# Side-chain swaps in a nanobody against a Paenibacillus carrier domain

The target, from a Paenibacillus carrier domain-containing protein: MNREEIERKVTAIVAQLLGTPDVERSVRLLGPQGVLDSVTVVRLIVWLEQEFQTTFDEEDLLIESLSSVDHIVRFIEERVSLPHGADSGRNN

The starting binder, a nanobody (VHH) of 116 residues: QVQLQESGGGLVQAGGSLRLSCVASGRTVDDYYMVWFRQAPGKERKFVAAINDRITFYAESVKGRFTISRDNAKNTVHLQMNSLKPEDTAVYYCHSIDRSTLEEYWGKGTQVTVSS

Computed backbone of the complex, before any changes:
Amino acid sequence: MNREEIERKVTAIVAQLLGTPDVERSVRLLGPQGVLDSVTVVRLIVWLEQEFQTTFDEEDLLIESLSSVDHIVRFIEERVSLPHGADSGRNN
Amino acid sequence: QVQLQESGGGLVQAGGSLRLSCVASGRTVDDYYMVWFRQAPGKERKFVAAINDRITFYAESVKGRFTISRDNAKNTVHLQMNSLKPEDTAVYYCHSIDRSTLEEYWGKGTQVTVSS
């Protein structure tokens, strides 16, 4: 799964949770200035785990790791690449 | 079908302790995220603590004071609340999300009131 596919999937999840198609990749999602309320943050985490077949641990749930679409995409890219090395990072 | 029932709320003085329970019927809790939220009057529901099969996680405002735990044999999740403060006053809700189906369930809530 390449970065563009990850970005599309993450953006779609966030757009659905916010109820809008217009999601800026850099907007803060989590924390005191984040746009998601607490219930929606929990949904985000669970939906990401299901979509990418991964499990977040306590360190992964740090506010900066999942704080925007851009941060989530980078975070997911690193996780889906580690078990497979370079072959899961196919370039386009 | 999953149903969630909270218990253990009540009135307590600041500095006191309460233990909340959430009993789930229908499924085991080890396949679910189990989450506590709280809602003060006129405010949105706020995350308190979550547990799944690998981790626990806490809101910063409750770390060191609250402990979430589970008893899979009884399909029950607990929230031990120590060193309670007036700002902990809220209705506390048990919430469950199935990690495979994304189905969500809510309890009816239990009132916690902390007097000064």
């Amino acid at each position: 799964m390449n970065r563009e596919e990850i970005e599309r999937k993450v953006t779609a999840i966030v757009a659905q949770l916010l109820g809008t198609p217009d999601v800026e990749r850099s907007v803060r999602l989590l924390g005191p200035q984040g746009v998601l309320d607490s219930v929606t943050v929990v949904r985000l985490i669970v939906w990401l785990e299901q979509e990418f077949q991964t499990t977040f641990d306590e360190e992964d749930l740090l506010i900066e790791s999942l704080s925007s679409v851009d941060h989530i995409v980078r975070f997911i890219e690193e996780r889906v690449s580690l078990p497979h090395g370079a072959d899961s990072g196919r370039n386009n | 079908q999953v149903q969630l029932q909270e218990s253990g709320g009540g009135l307590v003085q600041a500095g006191g302790s309460l233990r909340l329970s959430c009993v789930a019927s229908g499924r085991t809790v080890d396949d679910y995220y189990m989450v506590w939220f709280r809602q003060a009057p006129g405010k949105e529901r706020k995350f308190v603590a979550a547990i799944n099969d690998r981790i626990t996680f806490y809101a910063e405002s409750v770390k060191g004071r609250f402990t979430i735990s589970r008893d899979n044999a009884k399909n029950t999740v607990h929230l031990q609340m120590n060193s309670l403060k007036p700002e902990d006053t809220a209705v506390y809700y048990c919430h469950s999300i199935d990690r495979s189906t994304l189905e969500e369930y809510w309890g009816k809530g239990t009132q916690v009131t902390v007097s000064s």

The site is a helical face of the target, running from Ser38 to Gln50, plus a neighbouring stretch from Thr54 to Leu61. It mixes hydrophobic residues (Val39, Val42, Val46, Trp47) with charged ones (Arg43, Glu49, Asp57, Glu58). The binder meets it with all three CDR loops and part of its framework. Numbering is sequential along each chain and follows no antibody scheme.

All structures and binding outcomes here are computed, not measured. Each variant is built on the running best and compared with it.

## Asp98 to Asn and Ser100 to Gly

In the binder's CDR3, Asp98 grazes target Val46, and Ser100 hydrogen-bonds through its backbone to target Gln50. Weaker or stronger: the binder with Asn98 and Gly100?

Prediction: Stronger. Both contacts persist, so they do not explain the gain. Losing a negative charge near an acidic surface may help, as may glycine's backbone freedom, but neither swap is tested alone. Both enter the running best.

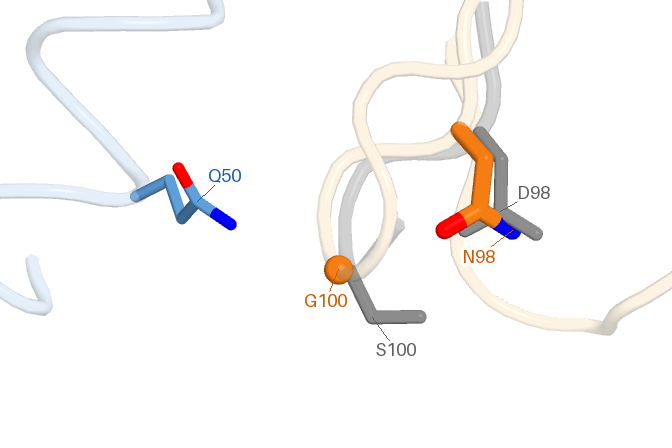
Asp98 to Asn and Ser100 to Gly with target Gln50, showing old side chains in gray, new ones in orange and target residues in blue. Each close-up shows one of several predicted models, with close polar atoms joined by dashes; the discussion ignores those that don't recur across predictions.

## Ile97 to Val

The binder's Ile97, in CDR3, rests against target Val42, Arg43 and Val46. Would a Val97 variant be worth ordering over the running best?

Prediction: No, binding drops sharply. Valine keeps only the Val46 contact. It is just one carbon smaller, which suggests that this spot needs isoleucine's full hydrophobic reach. Ile97 stays.

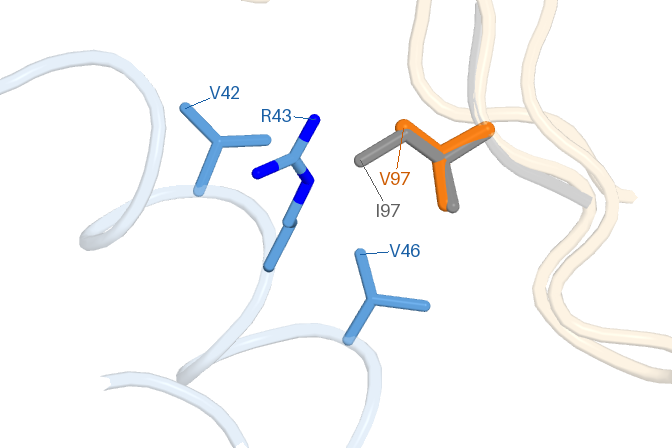
Ile97 to Val with target Val42, Arg43 and Val46.

## Ile97 to Asp

The same isoleucine lies between the target's valines and its positive Arg43. Is the interaction likely to be reinforced by Ile97 to Asp?

Prediction: No, likely badly undermined. The variant yields no reliable bound structure, so its contacts cannot be read. Burying a charge against valines probably costs more than any attraction to Arg43 repays. The swap is dropped.

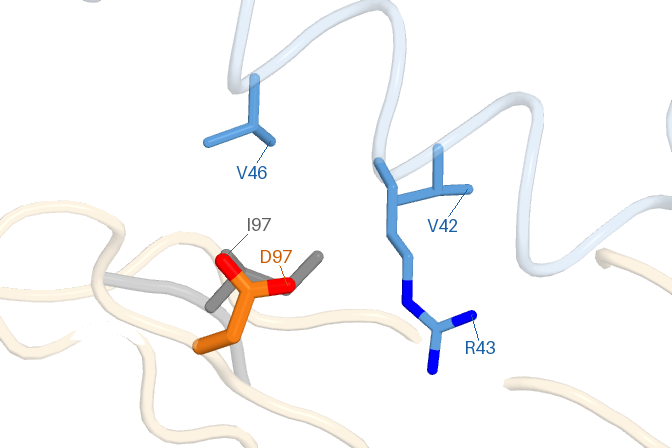
Ile97 to Asp, overlaid on the earlier design's pose, with target Val42, Arg43 and Val46.

## Arg99 to Gly

The binder's Arg99, in CDR3, only brushes target Val46, Glu49, Gln50 and Thr55. Does Arg99 to Gly make binding weaker or stronger?

Prediction: Neither. Glycine remains in faint contact with Val46 and Gln50. The arginine seems to contribute little at this stage, but the running best keeps it.

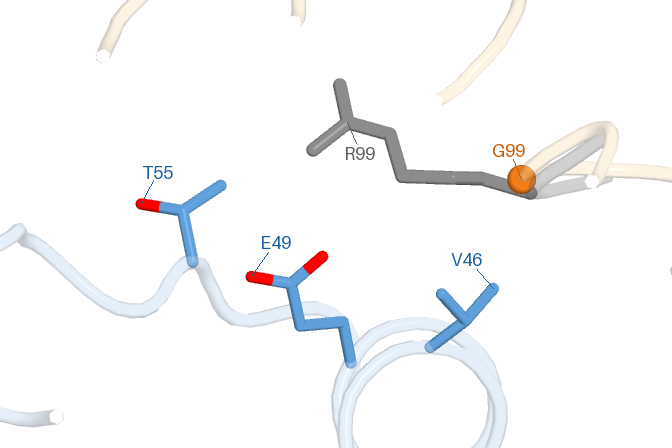
Arg99 to Gly with target Val46, Glu49 and Thr55.

## Ile55 to Arg

The binder's Ile55, in CDR2, leans on target Asp57. If you order the Ile55 to Arg variant, should you expect better or worse binding?

Prediction: Better; binding improves. Arginine still lies against Asp57 and adds a salt bridge to it, while the binder's Arg54 loses its packing with target Thr55. A positive side chain plausibly suits this acidic loop better than a hydrocarbon does. Arg55 is carried forward.

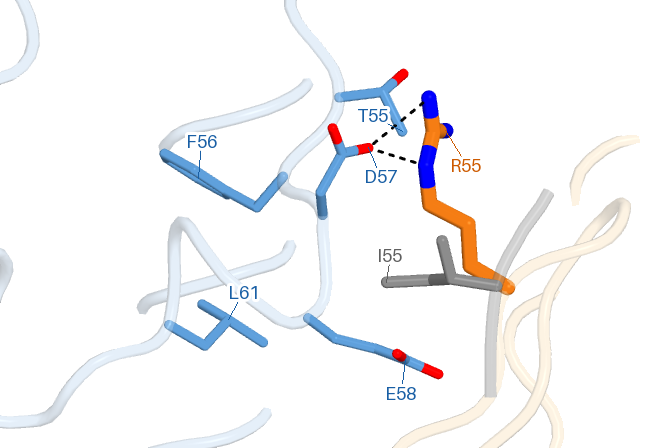
Ile55 to Arg with target Thr55, Phe56, Asp57, Glu58 and Leu61.

## Asp30 to Ser

The binder's Asp30, in CDR1, has no lasting contact with the target. Is Asp30 to Ser likely to reinforce the interaction?

Prediction: No, likely left as is. Serine makes no stable contact either, so this charge is probably too remote to matter. Asp30 stays.

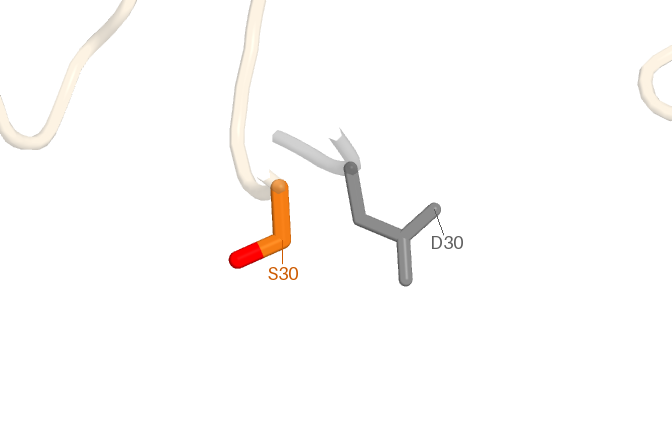
Asp30 to Ser, with no target residue near enough to draw.

## Met34 to Leu and Tyr58 to His

Neither the binder's Met34, in CDR1, nor its Tyr58, in CDR2, touches the target consistently. Weaker or stronger with Leu34 and His58?

Prediction: Neither. Leu34 remains out of contact, while His58 makes a backbone hydrogen bond to target Glu58. Such a bond needs no particular side chain, and the pair brings no net gain. Neither swap is kept.

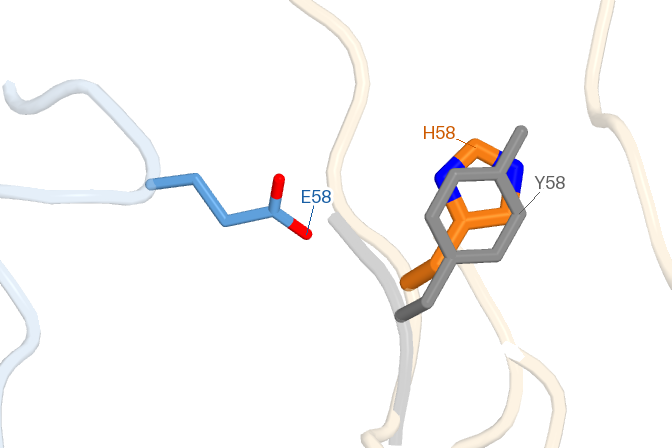
Tyr58 to His with target Glu58.

## Thr56 to Ile

The binder's Thr56, in CDR2, just reaches target Glu58. Would an order for Thr56 to Ile bring a better or worse binder?

Prediction: Neither, it is about the same. Isoleucine loses that faint contact, which was apparently worth little. Thr56 remains.

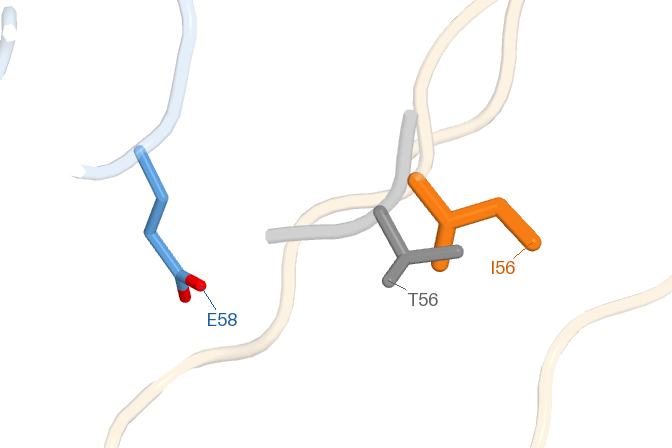
Thr56 to Ile with target Glu58.

## Asn52 to Tyr and Thr56 to Ile

Also in CDR2, the binder's Asn52 skims target Thr55, much as its Thr56 skims target Glu58. Is the interaction reinforced by Tyr52 and Ile56 together?

Prediction: No, likely unchanged. Neither new side chain settles on the target. The binder's Arg99 gains packing with target Glu49 and a hydrogen bond to the backbone of target Thr54, but its Arg55 stops packing against target Asp57. These shifts may cancel, and the running best stands.

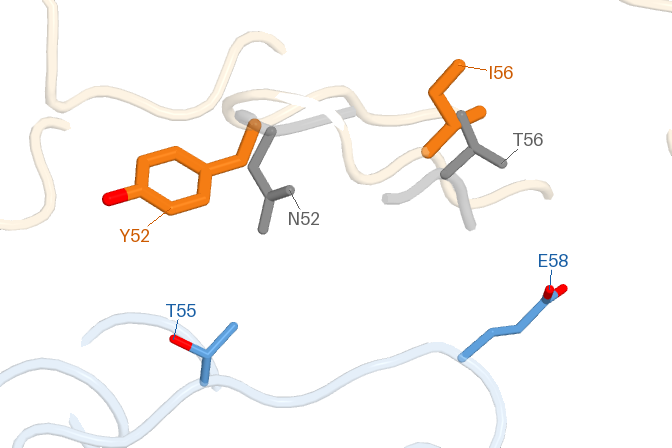
Asn52 to Tyr and Thr56 to Ile with target Thr55 and Glu58.

## Asn98 to Thr

The binder's Asn98 makes only glancing contact with target Val46. Weaker or stronger: the binder with Asn98 to Thr?

Prediction: Weaker. Threonine loses that contact, and the binder's Arg99, which now packs against Val46 in the running best, comes away from it too. A side chain branched near the backbone may shift the loop and misplace its neighbour. Asn98 stays.

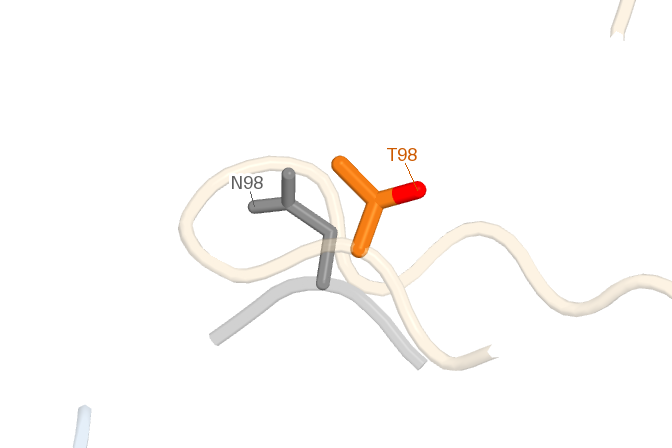
Asn98 to Thr, with no target residue within drawing range.

## Leu102 to Pro

The binder's Leu102, in CDR3, lies against target Trp47 and Gln50. You are considering ordering Leu102 to Pro: does it bind better or worse?

Prediction: Much worse; binding drops. Proline has no stable target contact. The binder's Arg99 also leaves target Val46, although its Ile97 gains packing with target Val42. Proline's short ring probably lacks leucine's reach and constrains the loop. It is not kept.

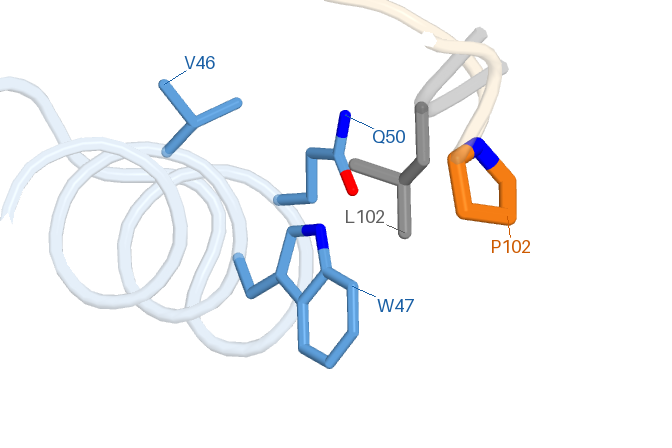
Leu102 to Pro with target Val46, Trp47 and Gln50.

## Leu102 to Arg

The binder's leucine offers target Trp47 and Gln50 a purely nonpolar surface. Is Leu102 to Arg likely to reinforce the interaction?

Prediction: No, likely left as is. Arginine packs against both, hydrogen-bonds to Gln50 and forms a salt bridge with target Glu51, while the binder's Arg99 gains packing with target Glu49. The arginine's hydrocarbon stem seems to stand in for leucine, and the added polar bonds may only replace bonds to water. Leu102 stays.

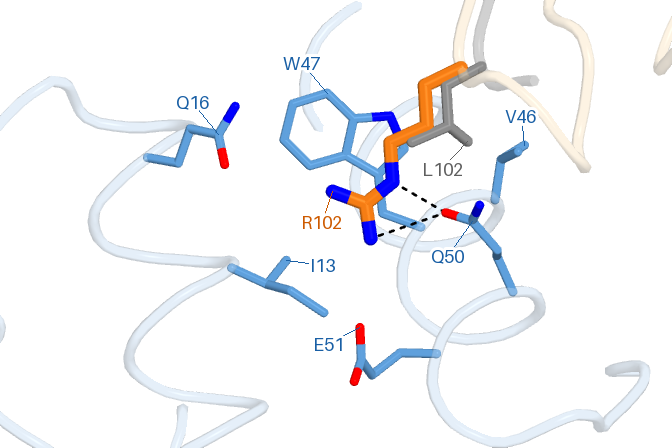
Leu102 to Arg with target residues including Trp47, Gln50 and Glu51.

## Arg99 to Lys and Glu104 to Asp

By now the binder's Arg99 packs against target Val46, forms a salt bridge with target Glu49 and hydrogen-bonds to target Thr55. The binder's Glu104, also in CDR3, both packs and pairs charges with target Arg43. Weaker or stronger with Lys99 and Asp104?

Prediction: Far weaker. Lysine merely brushes target Gln50, and aspartate keeps the salt bridge but loses the packing. The binder's Tyr33 and Leu102 also lose packing, with target Glu49 and Gln50 respectively, though a like-charge approach between binder Glu44 and target Asp37 disappears.

Both swaps preserve charge, so length and shape probably matter. Neither can be blamed alone, particularly as Gly99 was tolerated in an earlier design. Both are dropped.

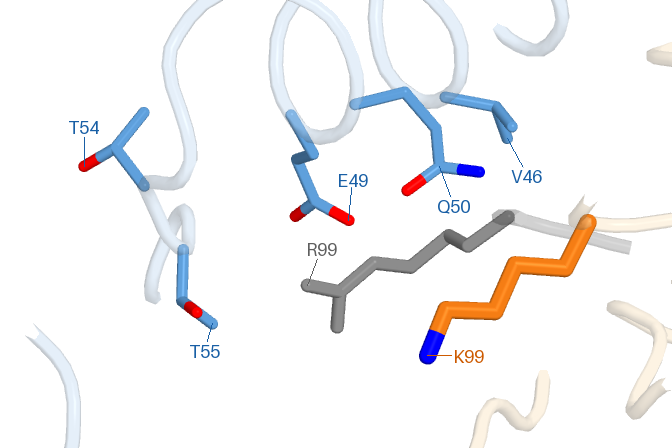
Arg99 to Lys with target Val46, Glu49, Gln50, Thr54 and Thr55.

## Leu102 to Phe

The binder's Leu102 still rests on target Gln50 and the aromatic Trp47. Should an order for Leu102 to Phe yield better or worse binding?

Prediction: Worse; binding drops. Phenylalanine touches both and adds target Val46, so the contacts do not explain the loss. A rigid ring may fit less comfortably than the more flexible leucine or arginine. Leucine is retained.

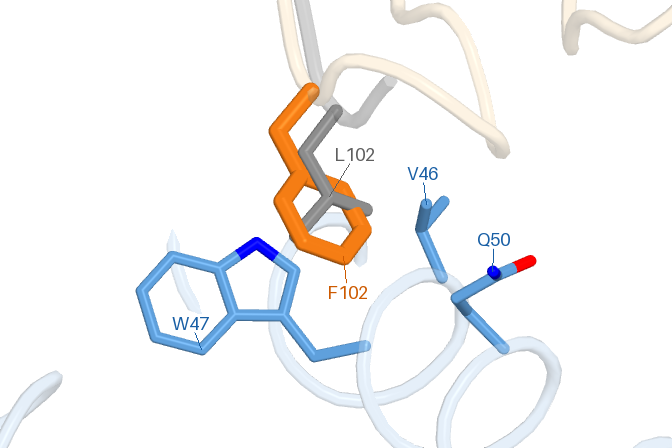
Leu102 to Phe with target Val46, Trp47 and Gln50.

## Thr101 to Ser

The binder's Thr101, in CDR3, lightly touches target Gln50. Is the interaction likely to be reinforced by Thr101 to Ser?

Prediction: No, likely much the same. Serine makes no lasting contact, and threonine's extra methyl group seems unimportant. The running best is unchanged.

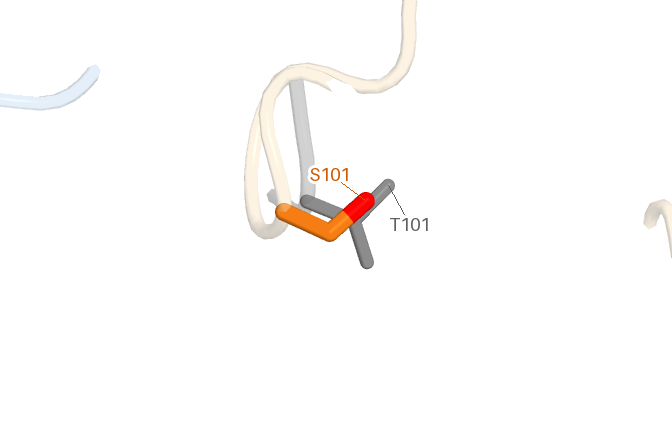
Thr101 to Ser, with no target residue close enough to show.

## Leu102 to Asn

The binder's Leu102 spans target Trp47 and Gln50, and asparagine is a polar residue of similar shape. Weaker or stronger with Leu102 to Asn?

Prediction: Weaker. Asparagine keeps Trp47 but loses Gln50, and the binder's Arg99 comes off target Val46. It probably lacks the nonpolar surface that leucine and arginine's stem supply. Leu102 stays.

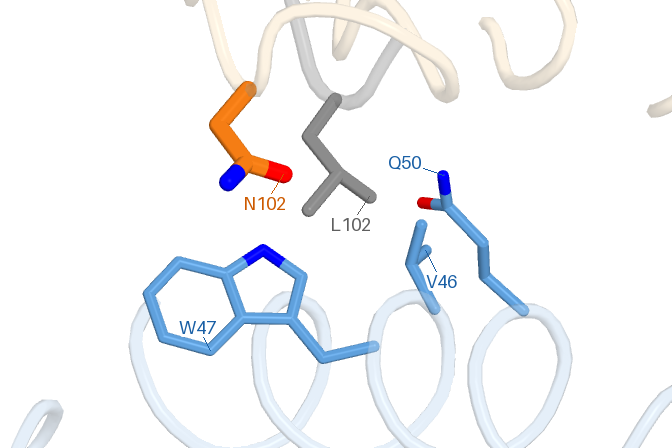
Leu102 to Asn with target Val46, Trp47 and Gln50.

## Arg54 to Gly

The binder's Arg54, in CDR2, initially touched the target's Thr55 to Asp57 stretch but has no stable contact in the running best. Would you expect better or worse binding if you ordered Arg54 to Gly?

Prediction: Better; binding improves. Glycine makes no contact itself, but the binder's Arg55 gains a salt bridge with target Glu49 and a hydrogen bond to the backbone of target Phe56. The binder's Arg99 trades packing against target Val46 for a hydrogen bond to the backbone of target Thr54. Removing a bulky positive neighbour, or loosening the loop, may let these arginines settle. Gly54 is carried forward.

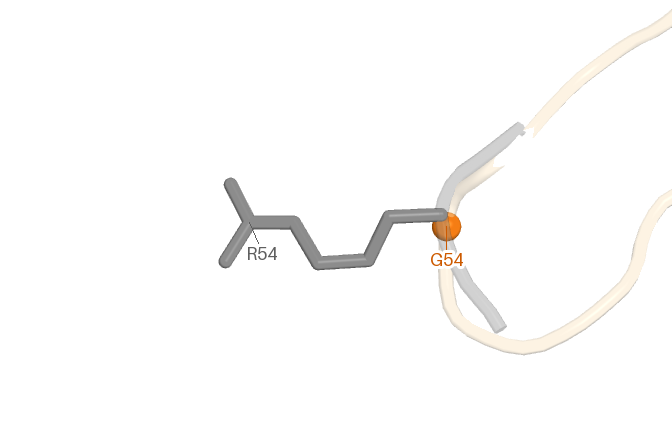
Arg54 to Gly, with no target residue near enough to appear.

## The overall best design

The best design carries Arg54 to Gly, Ile55 to Arg, Asp98 to Asn and Ser100 to Gly. It is predicted to bind far better than the start, with a confidently modelled interface.

Its sequence: QVQLQESGGGLVQAGGSLRLSCVASGRTVDDYYMVWFRQAPGKERKFVAAINDGRTFYAESVKGRFTISRDNAKNTVHLQMNSLKPEDTAVYYCHSINRGTLEEYWGKGTQVTVSS

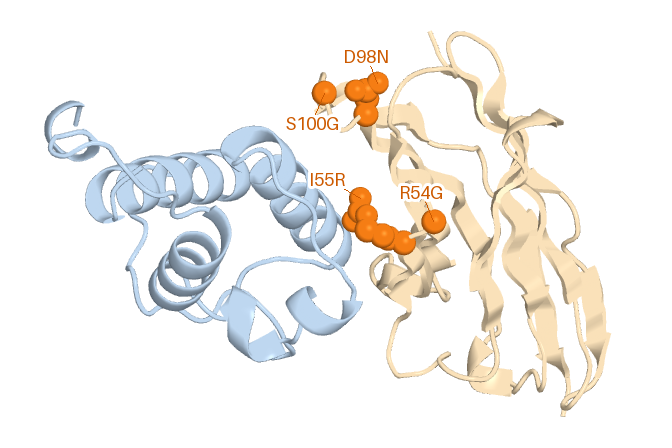
The final complex, with the target in pale blue, the binder in pale orange and side chains that differ from the start as orange spheres.

## What this target wants from a binder

The predictions favor hydrophobic cover for the target's helix. Binder Ile97 fits against target Val42, Arg43 and Val46. Binder position 102 wants a flexible side chain with ample hydrocarbon, leucine or arginine, against target Trp47 and Gln50. The binder's Tyr33, Phe37, Phe47 and Trp106 also cover the target's valines, and its Phe57 lies along the target's Phe56 to Leu61 stretch, though none of these is varied.

Around that core, the predictions favor complementary charge. In the final model, binder Arg55 and Arg99 both pair with target Glu49 and hydrogen-bond to the nearby target backbone. Binder Glu104 pairs with target Arg43, and binder Lys63 with target Glu58. Glycine at binder position 54 and the combination of Asn98 and Gly100 are favored too, possibly because they help the loops present their neighbours.

The swaps to avoid, by these predictions, are Val or Asp at binder position 97, Thr at 98, Pro, Phe or Asn at 102, and Lys99 combined with Asp104. Those tried at binder positions 30, 34, 52, 56, 58 and 101 make little computed difference.